Designing a minibinder against haloacid dehalogenase

Our target is a haloacid dehalogenase, and this is its sequence: MRDTRAAQSEDAVGTERDSTSERSYDRSQWEAVFWDIGGVILDLESVRTAHVAFVDELLERYDLETSRERALETWRSVLGEYFRERDGTEFRPARAGYAIAVETLVGTEVPREDWKPAFEAAADDAIKPVTGAPETIRRLAARDVHVGVISDIDDAEGKRMLERFGVRSAFDSITTSEEVGRTKPDPTMFETALEKAGVTPSRSLMVGDRYEHDVKGAADAGLHGVAFGADDGPAVSYRIEDPREVLEIVDDGSRTL

We start from a three-helix minibinder of 63 residues: SSTSLAERVDIVIWKHIFDGDFDDEEILRQMMKIMMNYNDDDDDPEDFEKAVAILDAFLKMMQ

The predicted pose of the binder on its target:
């Protein structure tokens, strides 16, 4: 029944609440929700749009003779090769990949200062949040839970996106692969985030869109994986279709184990 | 306003670029999963041809 008394705490009812000193409800409560950025907070179609817009700017600025389609293919290929050359889960900064791709398209080295403002402007104009993610994050921040980021991203880029979406201040912690020097599913990513938050792994949620990296990676580190677009698998604790469902998971966790 | 088949296949590449994790076998698997949902009755054959072109370019890049 959804009366006011039960709005947040629809328990497996029939269990009378015990008011003694040590409460079982405290052990069932979620202590933290960690969020991936790409595909979870940040709409991936908008990332494509941002990169396309930047490549268009390069074509125009440097009067390049290649077609738009060939320029985009070069851009994707150079960035793909750059990241393919990663050694295991070591972090490679995206900004260095972008510099190589710019140089390849323009035909000569271009100082980062000369293209970075245009890159950031294209991103700022194009990137959009996943529908419902900013609202959910802000509402979680009003609850007694730690709200964090665990993302394979350049630190400044991630923080800029979170500011752009108006949610930077809602995060109690931000853990990036640049900070850690490793990428998911390396346990160091999850362990660093848990240490910053001072939370119990088994009372922590990880919301991600990649099964192996986010969901299974979190599960292997003792967290509970929340699949948002990720493939199904035995490590999935929750599957959601809309970020706002995270609020239901957190609110239900305050009721029972 | 729906995302075309070709766009969905292309977005797989951009996702992996954004994540900084370029695993050729996983990218191919995701692209093929999207392509396998193509329906001759409901989907645009020209869009399918564009998606195949993106896949072909990716396979050549894997060499």
């Amino acid at each position: 029944m959804r009366d006011t008394r039960a709005a947040q705490s629809e328990d497996a009812v029939g269990t009378e609440r015990d008011s003694t000193s040590e409460r079982s409800y405290d052990r069932s409560q979620w202590e933290a929700v960690f969020w991936d950025i790409g595909g979870v907070i940040l709409d991936l179609e908008s990332v494509r749009t941002a990169h396309v817009a930047f490549v268009d700017e390069l074509l125009e600025r440097y009067d390049l003779e290649t077609s738009r389609e060939r320029a985009l293919e070069t851009w994707r290929s150079v960035l793909g090769e750059y990241f393919r050359e990663r050694d295991g889960t070591e972090f490679r900064p995206a900004r260095a990949g972008y510099a190589i791709a710019v140089e390849t398209l323009v035909g000569t080295e271009v100082p980062r200062e000369d293209w970075k403002p245009a890159f950031e402007a294209a991103a700022d104009d194009a990137i959009k949040p996943v529908t419902g993610a900013p609202e959910t994050i802000r509402r979680l921040a009003a609850r007694d839970v730690h709200v964090g980021v665990i993302s394979d991203i350049d630190d400044a880029e991630g923080k800029r996106m979170l500011e752009r979406f108006g949610v930077r201040s809602a995060f109690d912690s931000i853990t990036t692969s640049e900070e850690v020097g490793r990428t998911k599913p390396d346990p160091t990513m999850f362990e660093t985030a848990l240490e910053k938050a001072g939370v119990t792994p088994s009372r922590s949620l990880m919301v991600g869109d990649r099964y192996e990296h986010d969901v299974k990676g979190a599960a292997d580190a003792g967290l509970h994986g929340v699949a948002f677009g990720a493939d199904d698998g035995p490590a999935v604790s929750y599957r959601i279709e809309d970020p706002r469902e995270v609020l239901e998971i957190v609110d239900d966790g305050s009721r029972t184990l | 306003s729906s995302t075309s088949l070709a766009e969905r296949v292309d977005i797989v590449i951009w996702k992996h670029i954004f994540d900084g994790d370029f695993d050729d076998e996983e990218i191919l698997r995701q692209m093929m999963k999207i392509m396998m949902n193509y329906n001759d009755d409901d989907d645009d054959p020209e869009d399918f041809e564009k998606a195949v072109a993106i896949l072909d370019a990716f396979l050549k890049m894997m060499q």

The site on the target is rich in arginine, with R48, R76, R84, R86 and R210. It also offers acids, such as E45 and D209, and nonpolar residues, such as L42, L79 and F83. The binder meets it mainly with its first helix and the following loop.

Every structure and outcome here is computed rather than measured. Each step makes one or more replacements in the best design so far, the incumbent. Residues are the binder's unless I assign them to the target.

Step 1. The W14H, G20F and D24Q mutations are predicted to compromise affinity. In the loop, F20 gains contacts with target F83, F91 and I153. But H14 no longer reaches target W75, and Q24 gives up a salt bridge to target R84. Those losses may outweigh the new packing, though we cannot separate the three replacements.

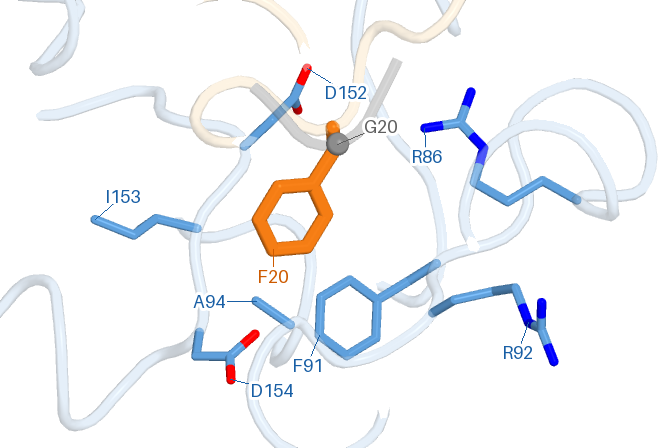
G20F is shown near target R86, F91 and I153, with the old side chain gray, the new one orange and target residues blue. Each close-up shows one of several predicted models, with close polar atoms joined by dashes; the discussion ignores those that don't recur across predictions.

Step 2. D21N, F22Y and K33E make predicted binding about the same. N21 trades salt bridges with target R86 and R210 for hydrogen bonds, and Y22 lies where phenylalanine did. E33 faces a like charge in target D231, while E26 gains a bridge to target R210, so the changes may cancel. We keep the starting design.

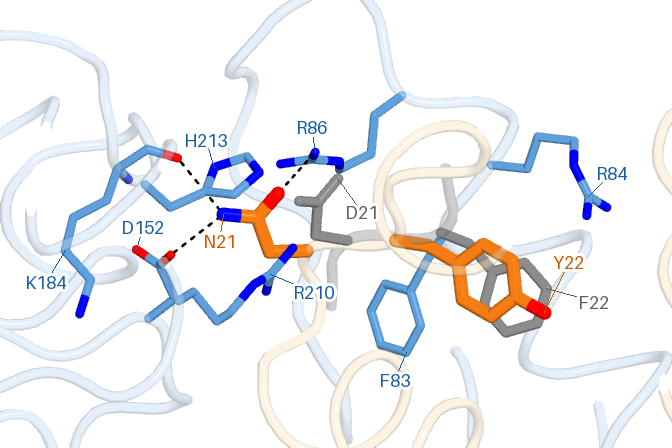
D21N and F22Y are shown with target F83, R84, R86, D152 and R210.

Step 3. The predicted effect of D10Y, K15I and D24Q on binding is severely detrimental. All three remove salt-bridging charges: D10 pairs with target R48 and R76, K15 with target D209, and D24 with target R84. The variant cannot be placed reliably, so its new contacts are unknown.

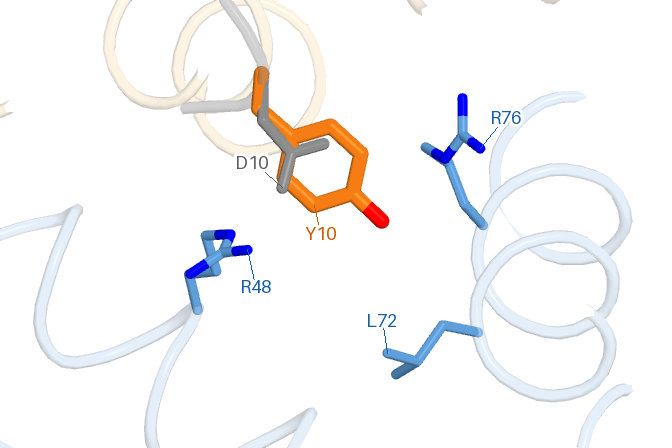
D10Y is shown with target R48, L72 and R76.

Step 4. For I13V, G20A and F22V, modelled binding is much lower. A20 preserves the backbone hydrogen bond to target R86. However, V13 only grazes target R76, and V22 leaves the patch of target G80, F83 and R84 that the ring covered. Valine is plausibly too short at one or both places.

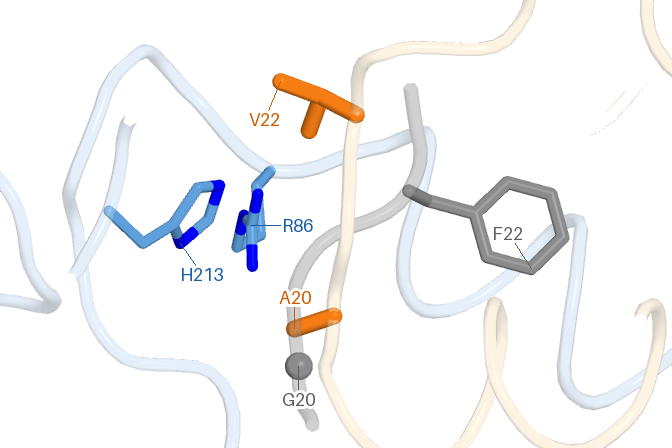
F22V and G20A appear near target R86 and H213, with the old binder laid onto the new pose.

Step 5. The D10L, D19L and F22M variant is one to drop, as it is predicted to bind far worse. M22 keeps the ring's packing partners. The leucines still touch the target, but cannot form the aspartates' salt bridges to its R48, R76 and R210, which is the likelier cost.

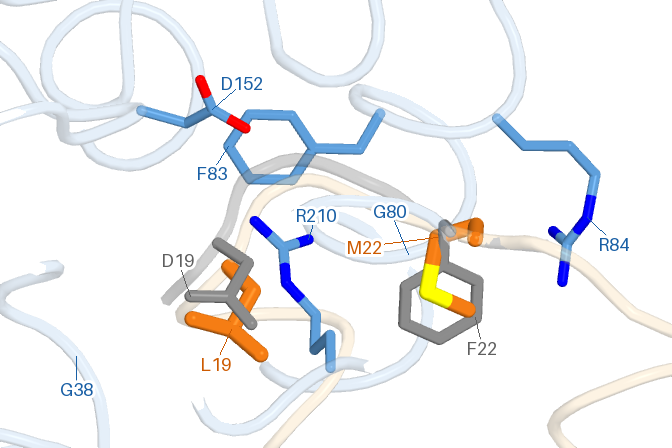
F22M and D19L are shown with target G38, F83, R84 and R210.

Step 6. The K15L, A57K and M61H variant should bind less tightly than the incumbent. On the third helix, K57 pairs with target E69, and H61 hydrogen-bonds to target S77 and R84. On the first, L15 still rests against target L44 and R210 but loses the bridge to target D209, which may matter more than those gains.

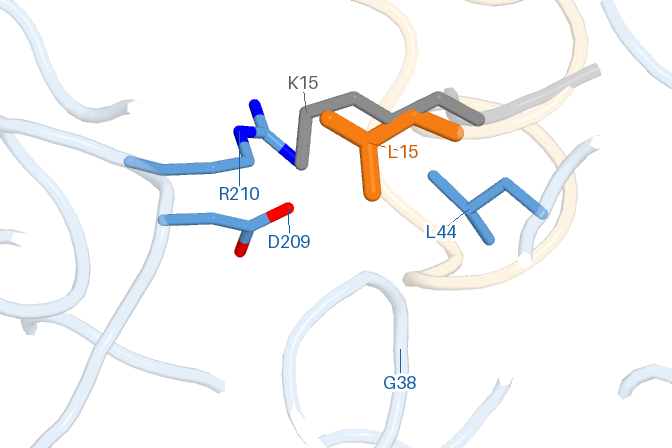
K15L is shown with target L44, D209 and R210.

Step 7. The D10W, K15L and A57K mutations are expected to compromise affinity severely. W10 lies against target R76, but the bridges to that arginine and target R48 are gone. L15 again lacks its bridge, while K57 now pairs with target E73. The deeper fall than in step 6 points toward position 10, although the two variants also differ at 61.

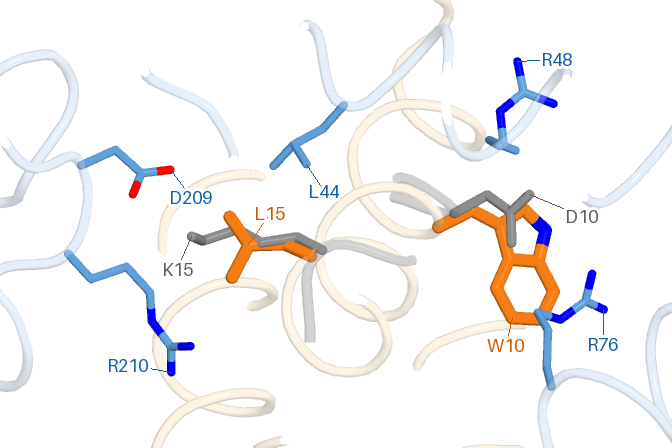
K15L and D10W are shown with target L44, R48, R76 and D209.

Step 8. D23N makes computed binding essentially no different. Neither side chain holds a steady contact with the target from this loop position, so its charge appears dispensable. The incumbent stays.

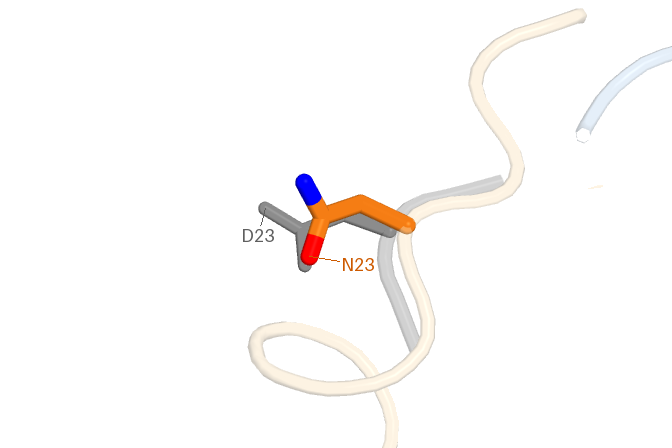
D23N is shown, with no target residue close enough to draw.

Step 9. The modelled effect of D10S, D19P and D21G on binding is strongly detrimental. Three acids that pair with target arginines disappear together, and proline may also distort the end of the first helix. No dependable placement emerges, so we cannot apportion the damage.

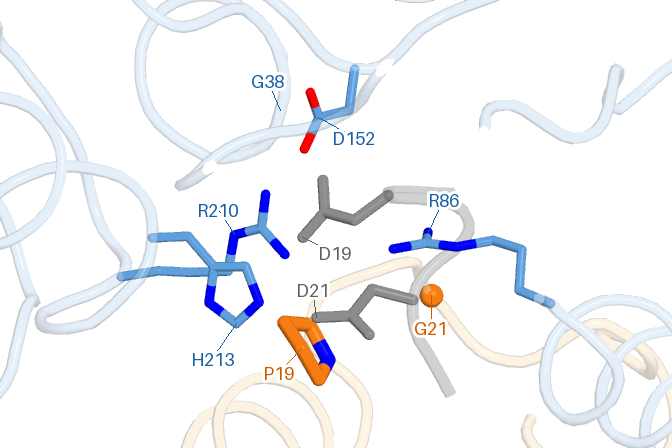
D21G and D19P appear near target R86, R210 and H213, with the variant laid onto the earlier design's pose.

Step 10. For I13S, predicted binding is lower. Isoleucine packs against target R76, which serine scarcely reaches. Remember that arginine has a hydrocarbon stem as well as a charged tip. This single replacement suggests that nonpolar packing against it is worth having.

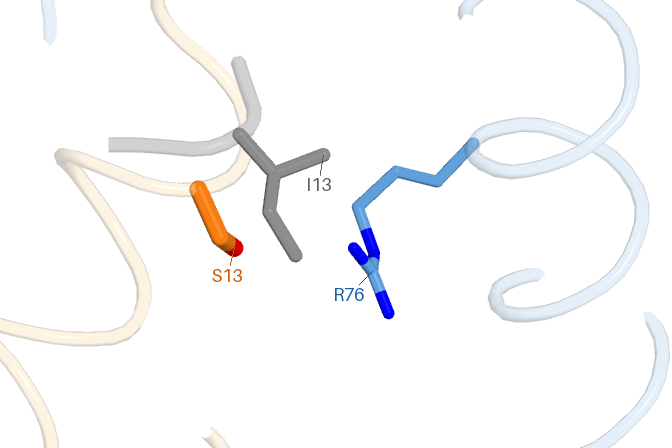
I13S is shown beside target R76.

Step 11. The I13Y, D21I and F22Y variant is predicted to bind worse, so we set it aside. Both tyrosines keep their positions' packing partners. I21 finds packing too, but gives up the bridges to target R86 and R210. Since F22Y was tolerated alongside N21 in step 2, suspicion falls on lost polarity at 21 or extra bulk at 13.

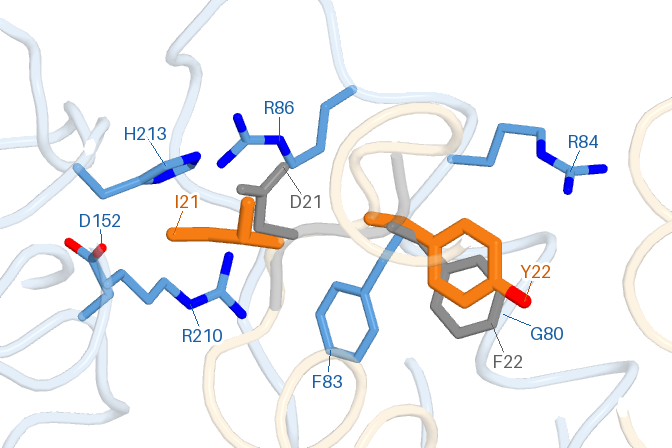
D21I and F22Y are shown with target F83, R84, R86, R210 and H213.

Step 12. The F18I variant should bind about as well as the incumbent. That may surprise you: F18 nestles among target I37, G38, L42, V47, I153 and M161, and isoleucine retains only target L42. Gains elsewhere, including a bridge from E26 to target R210, may compensate, but the local contacts do not explain the result. We keep F18.

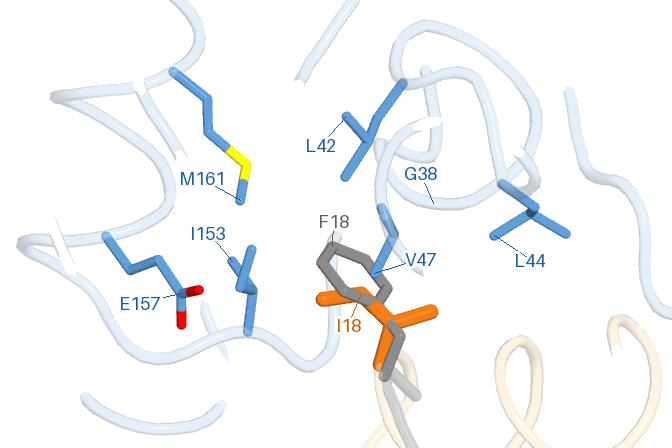
F18I is shown with target L42, V47, I153 and M161.

Step 13. The Q30K, M61Q and M62I mutations boost predicted affinity. Position 30, on the second helix, had no stable contact and now hydrogen-bonds to the backbone of target D209. Q61 keeps methionine's packing against target S77, adds a hydrogen bond to its backbone and reaches target R84, which I62 just brushes. K15 also gains a bridge to target D36. The added polar contacts plausibly help, though no replacement earns the credit alone. All three carry forward.

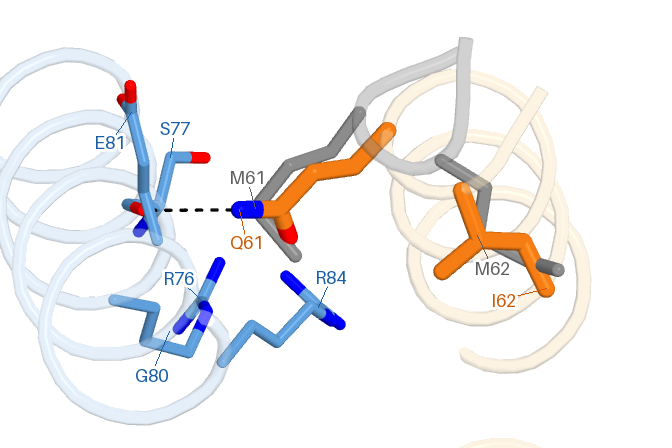
M61Q and M62I are shown with target S77, E81 and R84.

Step 14. D10E makes modelled binding stronger. Glutamate keeps the bridges to target R48 and R76, and now packs against the second arginine as well as the first. Its extra methylene seems to improve the fit without sacrificing charge. E10 joins the incumbent.

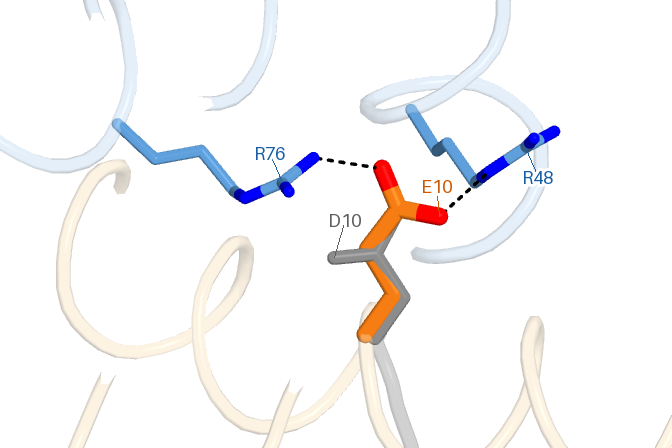
D10E is shown with target R48 and R76.

Step 15. The computed effect of H16L on binding is sharply detrimental. In the incumbent, H16 hydrogen-bonds from the first helix to target R210, which a leucine side chain cannot do. But the variant has no trustworthy placement, and that bond alone may not explain so large a fall.

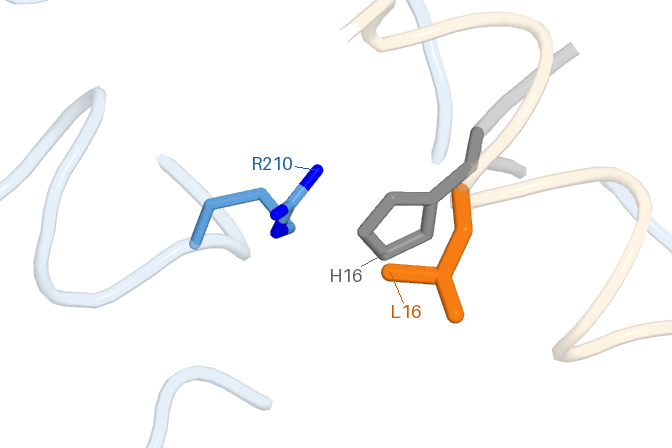
H16L is shown beside target R210.

Step 16. For I11T, W14I and N37E, predicted binding is higher. T11 preserves the packing against target L44 and E45 and adds a hydrogen bond to that glutamate. I14 leaves target W75 and R76, stays on target R48 and H51, and picks up target V47. Position 37 has no lasting contact before or after. The first helix may now fit better, but the gain belongs to the group, and all three carry forward.

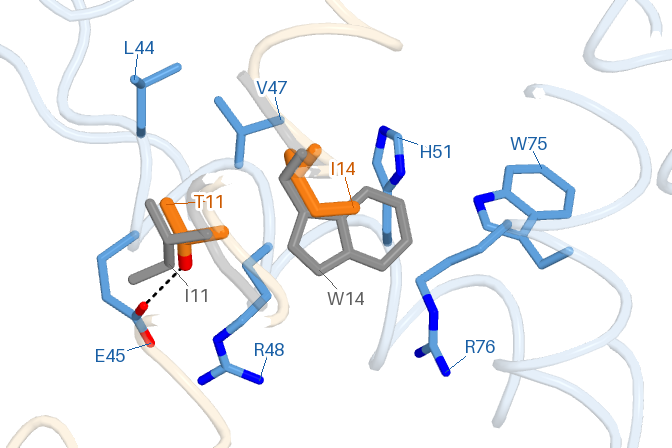
W14I and I11T are shown with target L44, E45, V47, R48 and H51.

Step 17. The I27F, N39D and A57K variant is expected to bind worse, and we drop it. Positions 27 and 39 stay off the interface, while K57 adds a salt bridge to target E73, which alanine only packed against. Yet the binder shifts, and K15 loses its bonds to target D36 and G38. That shift may be the cost, though its cause is unclear.

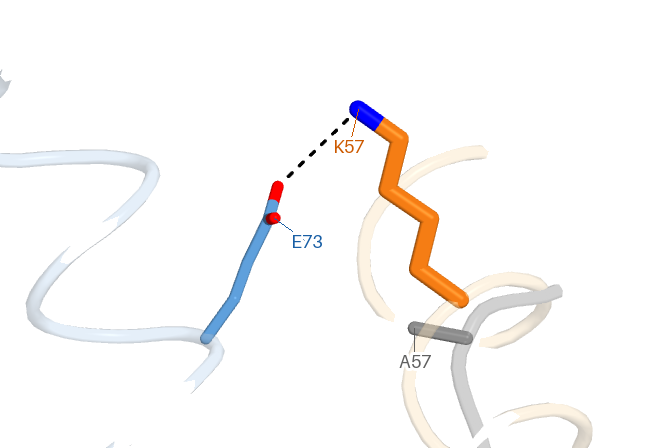
A57K is shown beside target E73.

The best design is therefore the one from step 16, carrying D10E, I11T, W14I, Q30K, N37E, M61Q and M62I. It is predicted to bind far better than the start, with a confidently modelled interface, and here is its sequence: SSTSLAERVETVIIKHIFDGDFDDEEILRKMMKIMMEYNDDDDDPEDFEKAVAILDAFLKQIQ

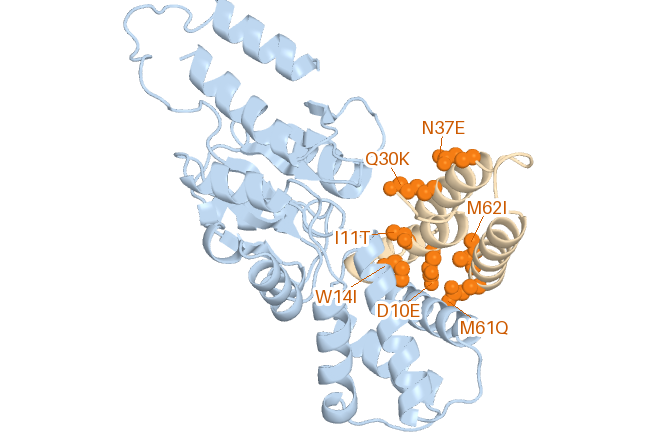
The final complex has the target pale blue, the binder pale orange and the side chains that differ from the start as orange spheres.

So what does this target want? The predictions favor a first helix and loop that answer its arginines with both charge and packing. The clearest cases are an acid at 10, preferably glutamate, and isoleucine at 13, both meeting target R76, along with histidine rather than leucine at 16. Grouped replacements suggest, less firmly, lysine at 15, acids at 19 and 24, a polar residue at 21 and a large side chain at 22. They also favor threonine at 11, isoleucine at 14 and glutamine at 61, each as part of its set. Position 18 tolerates isoleucine, and 23 tolerates asparagine. The predictions argue against trading the first helix's salt bridges for hydrophobic bulk, shrinking the side chains at 13 and 22, and trusting a new contact without checking what is lost elsewhere.